The target was a DUF2188 domain-containing protein from Kribbella.

Target sequence: MGTEIHLHARVFRTAGEWYADIEDELDPQPDNPLWYGSYESQRAAIDAACARIAAMHLAWSRETEVSAVSA

Starting antibody Fv, numbered sequentially along each chain: VH: QVQLVQSGAEVKKPGASVKVSCKASGYTFTNHRIHWVRQAPGQGLEWMGYINPDNGATKYHQNFKDRVTMTRDTSISTAYMELSRLRSDDTAVYYCARVEFKMSKQEISVYWGQGTTVTVSS VL: DIVMSQSPSSLSASVGDRVTITCKSSQSLYDSFNGKNELAWYQQKPGKSPKLLIYWASTRASGVPDRFSGSGSGTDFTLTISSLQPEDFATYYCQQQLDGYTFGQGTKLEIK

Predicted complex (target, then binder):
């Protein structure tokens, strides 16, 4: 929906590394995740995804606030 | 599209060092490890190590760990491999490579630089 | 370090032949976190960068013809080309991807 964002992190082990990505569950783009990265440990991959989700939520909140003020 | 563009050919004397660069474009540089692989004339592929550009973490093959240093400069999306105390048997083509994983399709792709010829001779 | 042993070192064959190349690792390549054997096969032609053919022991990379197949598990792996084509004359490498990324010595496939 236009006023909601629904972020989903995925973590997968392959080729000796821990891959993480983020998609919008409401508008999934299989070949174009919102963010992705690779890490040496599962903990690092989870932490990076969580930090990125928090940053995305903050940016979303600021953009919604600016739009409401302008209207 | 993903591109890895390496620095030009080098000629070095034994005992010197060489630093090869690998400039990435078409993706977020910090998201995937950069591997370094070399191939001496008429010989097989030899994995040297990798760097994680996000945090600078490295893993080196045992044969190189005393002489190789891998670094990166995230501001220009460039990885570096420096090999010191060069010997004539370090003459080779040096490649950088990036492994890509697409989670939804569970597909692996590998992108290679064009290679950098390093010649070590007296 | 995981050591990879590849055989044969060279092979002569004719177009249409079935070709088999083997690769052995010094330790199991099975990764219990994803249920995969972390073994890849590459093709390399003179003057070119390597091309990924197979990953996870048996999964063909995108765009790789059906005549290429990989099999095996644990420490023993095989690349098979079921009907050799003129463009398949190249050098083939296995590579473990479990801990480090070490290659086998290579198998040069030549036209008979």
């Amino acid at each position: 929906m236009g006023t909601e964002i629904h972020l989903h992190a995925r973590v997968f082990r392959t080729a000796g590394e821990w891959y993480a990505d983020i998609e919008d569950e409401l508008d999934p783009q299989p070949d174009n995740p919102l963010w992705y990265g690779s890490y040496e440990s599962q903990r690092a991959a989870i932490d990076a995804a969580c930090a990125r989700i928090a940053a995305m939520h903050l940016a979303w909140s600021r953009e919604t606030e600016v739009s409401a003020v302008s209207a | 599209q993903v591109q890895l563009v390496q620095s030009g050919a080098e000629v070095k004397k034994p005992g010197a060092s060489v630093k090869v660069s690998c400039k990435a474009s078409g993706y977020t540089f910090t998201n995937h490890r950069i591997h370094w692989v070399r191939q001496a004339p008429g010989q097989g592929l030899e994995w040297m190590g990798y760097i994680n550009p996000d945090n600078g973490a490295t893993k080196y093959h045992q044969n190189f760990k005393d002489r190789v240093t891998m670094t990166r400069d995230t501001s220009i999306s460039t990885a570096y491999m420096e090999l010191s105390r060069l010997r004539s048997d370090d003459t080779a083509v040096y490649y950088c490579a990036r492994v890509e994983f697409k989670m939804s399709k569970q597909e692996i792709s590998v992108y290679w630089g064009q290679g950098t010829t390093v010649t070590v001779s007296s | 370090d995981i050591v990879m042993s590849q055989s044969p070192s060279s092979l002569s064959a004719s177009v249409g032949d079935r070709v088999t190349i083997t690769c052995k690792s010094s330790q199991s390549l099975y990764d219990s976190f994803n249920g995969k054997n972390e073994l890849a096969w590459y093709q390399q032609k003179p003057g070119k960068s390597p091309k990924l053919l197979i990953y996870w022991a048996s999964t063909r990379a995108s765009g790789v013809p059906d005549r290429f197949s990989g099999s095996g598990s644990g420490t023993d792996f095989t690349l098979t080309i079921s009907s050799l084509q003129p463009e398949d004359f190249a050098t083939y490498y296995c590579q473990q991807q479990l801990d480090g990324y070490t290659f086998g010595q290579g198998t040069k496939l030549e036209i008979k």

All structures and effects on binding here came from computer predictions, not measurements.

The first step, heavy F101->I, replaced a CDR-H3 ring that lay against target F12, T14 and Y19. Predicted affinity decreased. Isoleucine kept T14 and Y19 but lost F12, and heavy S104 lost its hydrogen bonds to target R10 and P30. The smaller side chain probably filled this aromatic patch less well.

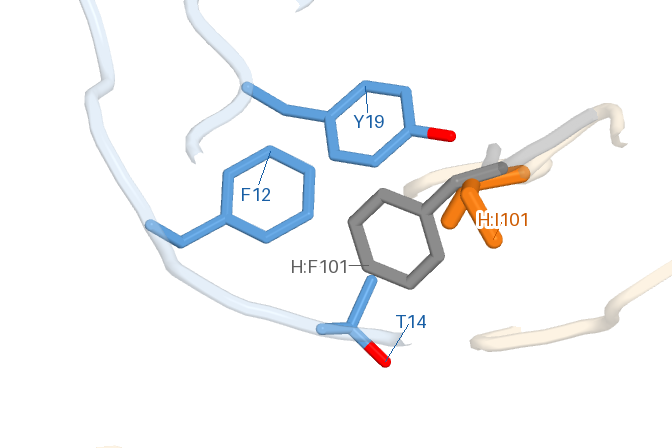
Heavy F101->I beside target F12, T14 and Y19, with the old side chain gray, the new one orange and target residues blue. The close-ups each come from a single predicted structure, whose polar contacts are dashed; some don't hold up in repeat predictions, and the text doesn't count them.

Step two combined heavy D54->F/light F33->I. The aspartate had no consistent target contact, while the phenylalanine rested on target R13 and W18. Computed binding went down. Heavy F54 found no steady partner, and light I33 retained both neighbors. A flat ring may suit arginine and tryptophan better, but either substitution could have been responsible.

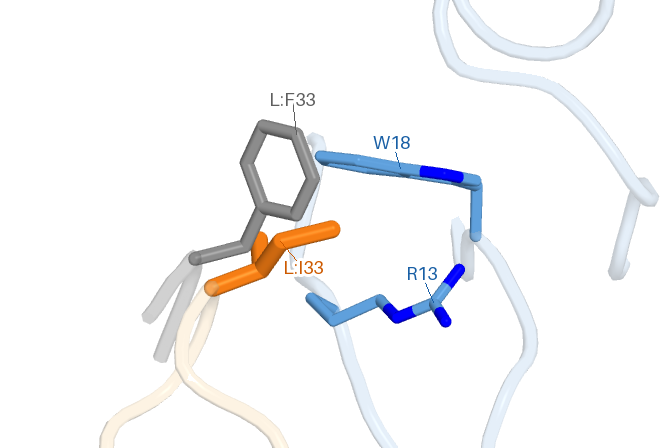
Light F33->I with target R13 and W18.

Next came heavy Y27->D/N52->D. Y27 made no lasting contact with the target, whereas N52 hydrogen-bonded to the backbone of target S38. The pair decreased predicted affinity. D27 stayed unengaged and D52 only grazed S38. Aspartate cannot donate a hydrogen bond as asparagine does, which may have contributed.

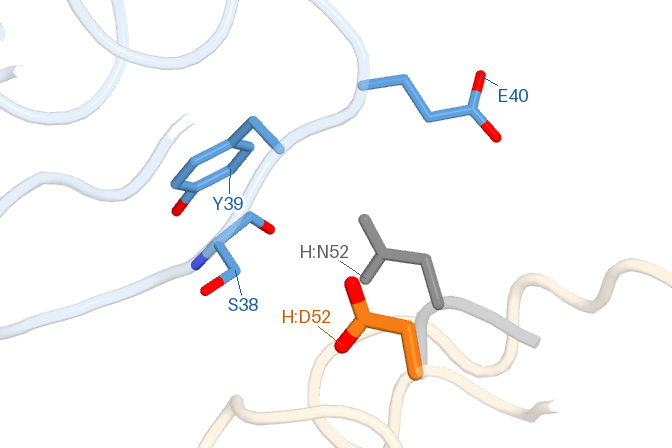
Heavy N52->D near target S38, Y39 and E40.

In step four, heavy K105->N replaced a lysine that formed a salt bridge with target D31. Computed binding was essentially unchanged, and the incumbent stayed. Asparagine made no regular target contact, suggesting that the bridge had been worth little.

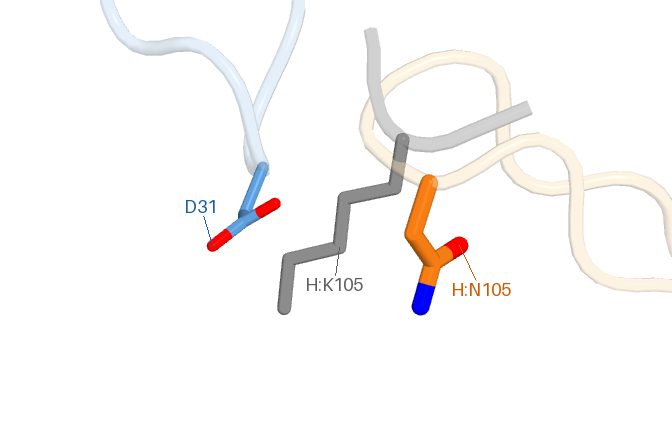
Heavy K105->N beside target D31.

Heavy F101->M returned to the ring contacting target F12, T14 and Y19. Predicted affinity decreased. Methionine held only T14, losing both aromatic partners. As with isoleucine, being hydrophobic was apparently not enough without the ring's shape.

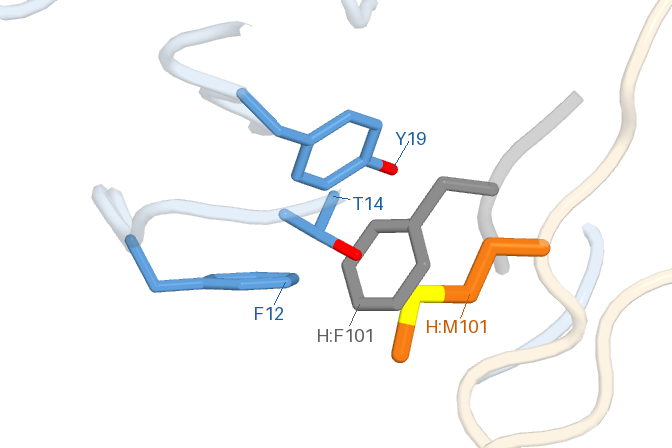
Heavy F101->M with target F12, T14 and Y19.

Step six, light Q97->W, changed a CDR-L3 residue that touched target A15 and shared a backbone hydrogen bond with target G16. Computed binding held about level, and the substitution was not kept. Tryptophan preserved both interactions, plausibly because a bond between backbones needs no particular side-chain group.

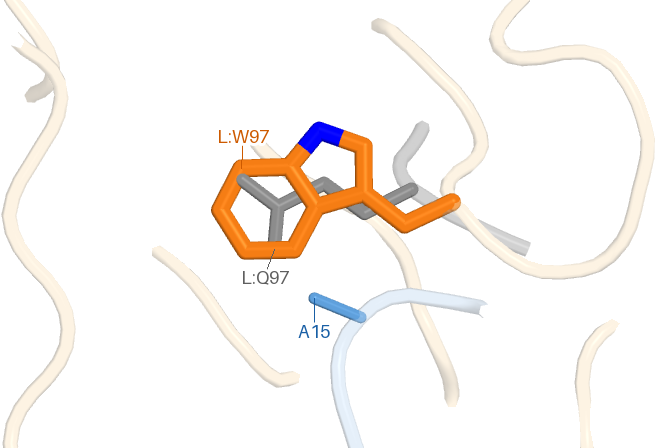
Light Q97->W next to target A15.

Heavy S104->T altered a CDR-H3 serine that hydrogen-bonded to target R10 and the backbone of target P30, and also leaned on that proline. Predicted affinity increased, making this the incumbent. Threonine kept the R10 bond and traded P30 for a backbone hydrogen bond to target D31. Farther away, heavy R33 gained a bond to target Y39's backbone, and light E38 one to target T14. Threonine's branched side chain may have steadied the loop.

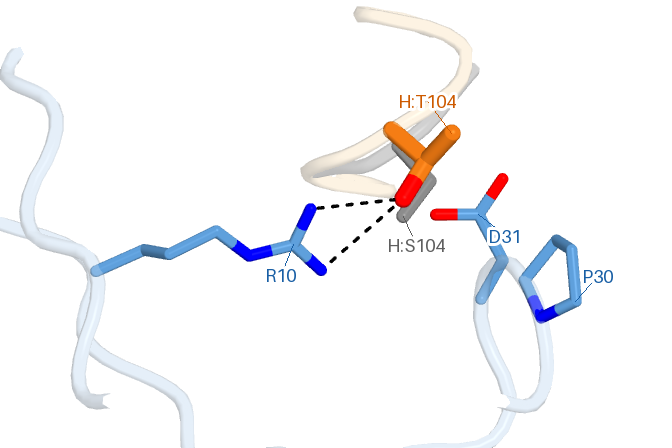
Heavy S104->T among target R10, P30 and D31.

With T104 carried forward, step eight tried heavy M103->R. Methionine now spanned target R10, V11, F12, Y19, A20 and D21, with a backbone hydrogen bond to target D31. Computed binding went down. Arginine formed a salt bridge with D21 but packed less widely and sat near the positive R10, which lost its bond to heavy T104. The bridge seemingly could not cover those costs.

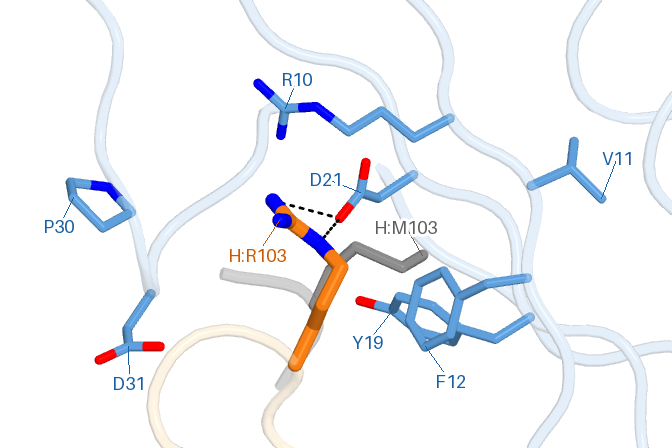
Heavy M103->R with target residues including R10, F12, Y19 and D21.

Step nine paired heavy M103->R/light F33->Y, changing that same methionine and the ring on target R13 and W18. Predicted affinity decreased relative to the incumbent. Tyrosine preserved the ring's contacts, while arginine again bridged to target D21 and crowded target R10. Given its effect alone, arginine was the likelier cause.

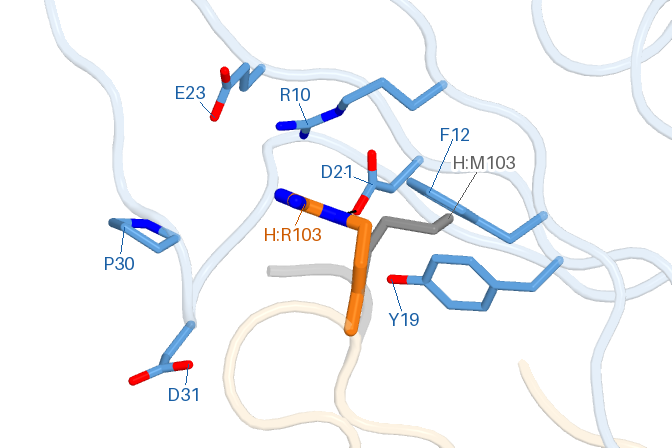
Heavy M103->R near target R10, F12, Y19, D21 and E23.

Heavy M103->R/light Q97->A replaced the methionine along with the glutamine contacting target A15 and G16. Computed binding went down. Alanine maintained both contacts, but arginine again lay near target R10, and heavy T104 lost its bonds to target R10 and D31. The trouble probably lay in the heavy-chain loop.

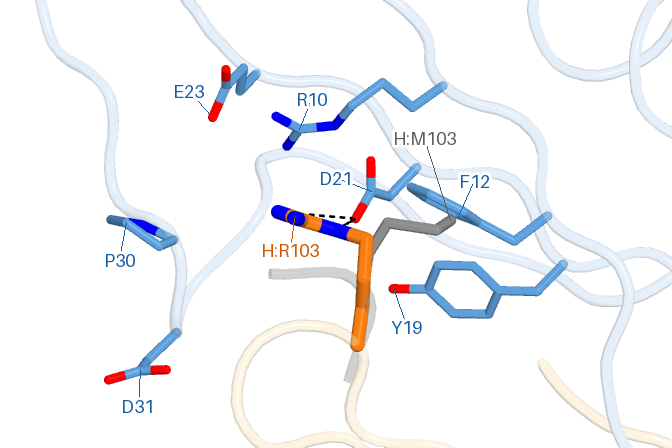
Heavy M103->R alongside target R10, D21, P30 and D31.

Step eleven was light E38->Y. This CDR-L1 glutamate sat against target T14 and hydrogen-bonded to it and to the backbone of target A15. Predicted affinity decreased sharply. The complex could not be placed reliably, so the new contacts were unknown. A bulky ring may not have fitted this polar site.

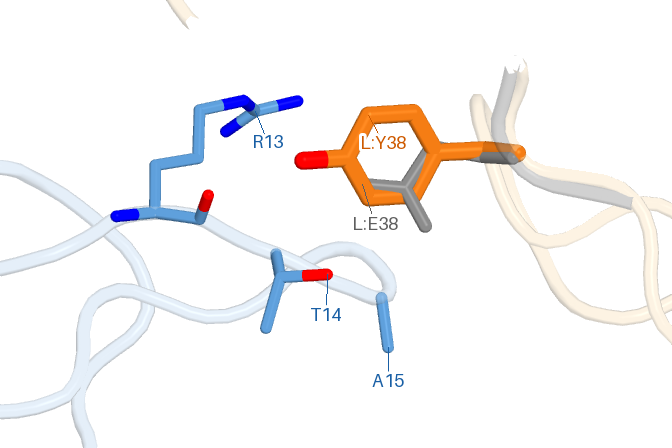
Light E38->Y, laid onto the earlier design's pose, with target R13, T14 and A15.

Heavy F101->I/light Q97->G changed the ring on target F12, T14 and Y19 and the glutamine beside target A15 and G16. Computed binding went down steeply, and no trustworthy arrangement of the complex emerged. Glycine's flexibility might have compounded the loss of the ring, but this step could not separate them.

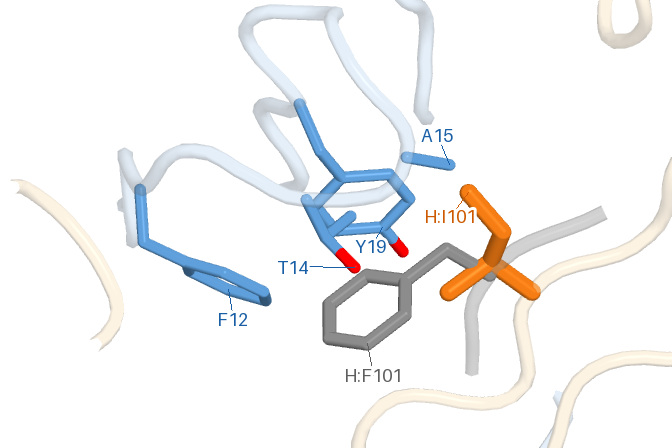
Heavy F101->I with target F12, T14, A15 and Y19.

Step thirteen made heavy N31->Y/R33->Y in CDR-H1. N31 touched target Y36 and hydrogen-bonded to it and to target S38. R33 had a salt bridge to target E17 and bonds to the target backbone at G16 and Y39. Predicted affinity decreased. Y31 rested on target W35 and Y36, and Y33 on target E17 and S38, but that packing apparently did not repay the lost polar interactions.

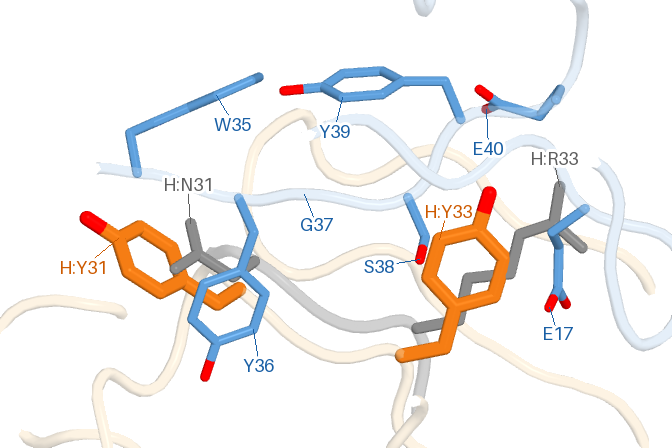
Heavy N31->Y/R33->Y with target E17 and the stretch from W35 to E40.

Heavy F101->I was then tried alone on the T104 incumbent, where the ring still met target F12, T14 and Y19. The decrease in predicted affinity was large. Isoleucine touched only T14, again pointing to lost aromatic packing. A steep drop like step twelve's therefore did not require the glycine.

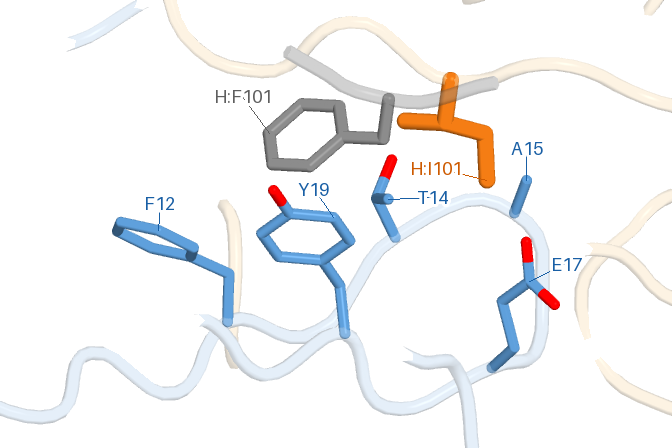
Heavy F101->I amid target F12, T14, A15, E17 and Y19.

In heavy R98->N/K105->T, the arginine had no stable target partner, while the lysine touched target D31 and made a backbone hydrogen bond to it. Computed binding went down. Neither replacement engaged the target steadily, and heavy M103 lost target A20 and D21. Since K105 had been replaceable earlier, R98 may have supported the loop's shape, though it was never tested alone.

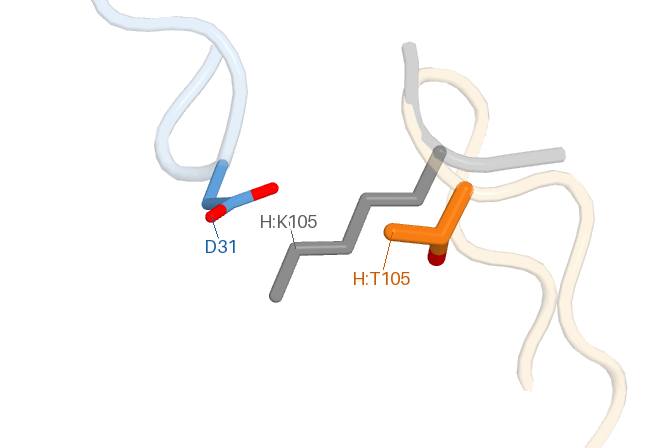
Heavy K105->T near target D31.

Step sixteen, heavy R33->I/I108->L, replaced the arginine bonded to target G16, E17 and Y39 and an isoleucine that only brushed target T14 and A15. Predicted affinity increased greatly, and this became the incumbent. I33 nestled against target E17, Y39 and E40 and formed a backbone hydrogen bond with target S38, while L108 settled on A15. Heavy H35 gained a hydrogen bond to E17, perhaps offsetting the lost salt bridge. A closer overall fit was a plausible reason, but neither substitution could be credited separately.

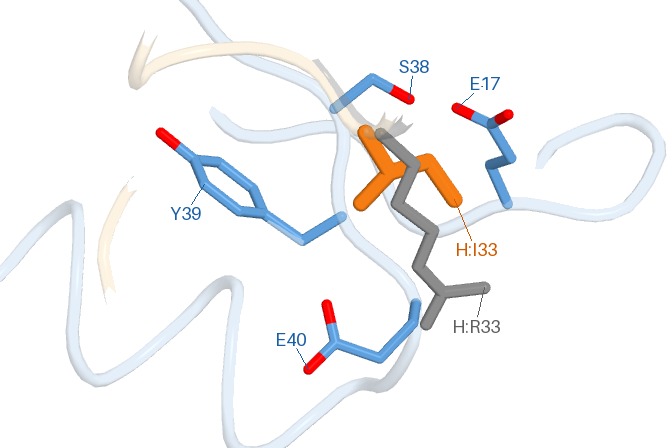
Heavy R33->I, with the old binder laid onto the new pose, beside target E17, S38, Y39 and E40.

On that background, heavy M103->R replaced a methionine that now touched only target F12 and Y19. Computed binding stayed about the same, so the incumbent remained. Arginine kept both contacts and bridged to target D21, still close to the like charge of target R10. It may have cost less here because there was less methionine packing to lose.

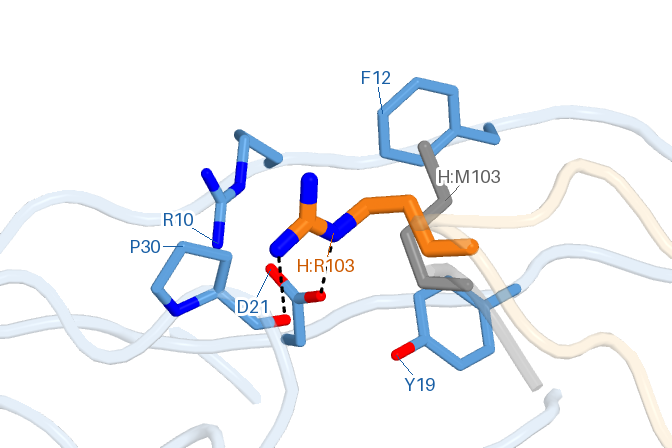
Heavy M103->R with target R10, F12, Y19, D21 and P30.

The best design overall came from step sixteen and carried heavy R33->I/S104->T/I108->L, with the light chain unchanged. Its predicted affinity was far above the start's, and its modelled interface was moderately confident.

Final sequence: VH: QVQLVQSGAEVKKPGASVKVSCKASGYTFTNHIIHWVRQAPGQGLEWMGYINPDNGATKYHQNFKDRVTMTRDTSISTAYMELSRLRSDDTAVYYCARVEFKMTKQELSVYWGQGTTVTVSS VL: DIVMSQSPSSLSASVGDRVTITCKSSQSLYDSFNGKNELAWYQQKPGKSPKLLIYWASTRASGVPDRFSGSGSGTDFTLTISSLQPEDFATYYCQQQLDGYTFGQGTKLEIK

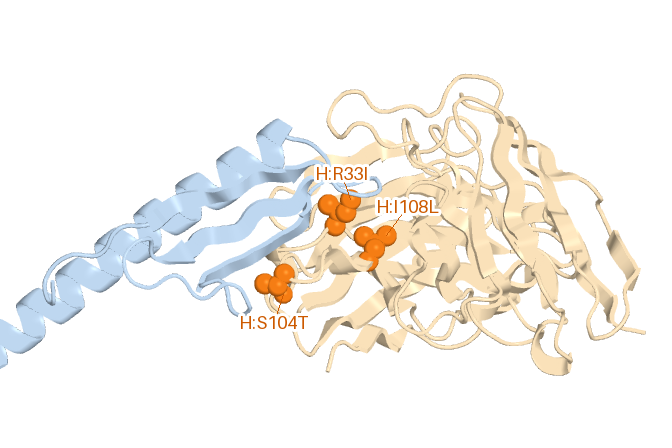
The whole final complex, with the target pale blue, the binder pale orange and side chains that differ from the start as orange spheres.

For this target, the predictions favored an aromatic ring at heavy 101, against target T14 and Y19, with methionine at heavy 103 covering target F12 and Y19. They preferred threonine to serine at heavy 104, beside target P30 and D31. They also favored the aliphatic pair of heavy I33 and L108, with CDR-H1 bonding backbone to backbone at target S38 and heavy H35 giving target E17 a polar partner. On the light chain, the favored design kept the F33 ring on target R13 and W18, and the acidic E38, which ended up bridging to R13 and bonding to target G16's backbone.

Light 97 tolerated tryptophan and heavy 105 asparagine, without predicted gain. The predictions argued against isoleucine or methionine at heavy 101, tyrosine at light 38, and paired tyrosines at heavy 31 and 33. Arginine at heavy 103, close to target R10, was at best neutral despite its new salt bridge.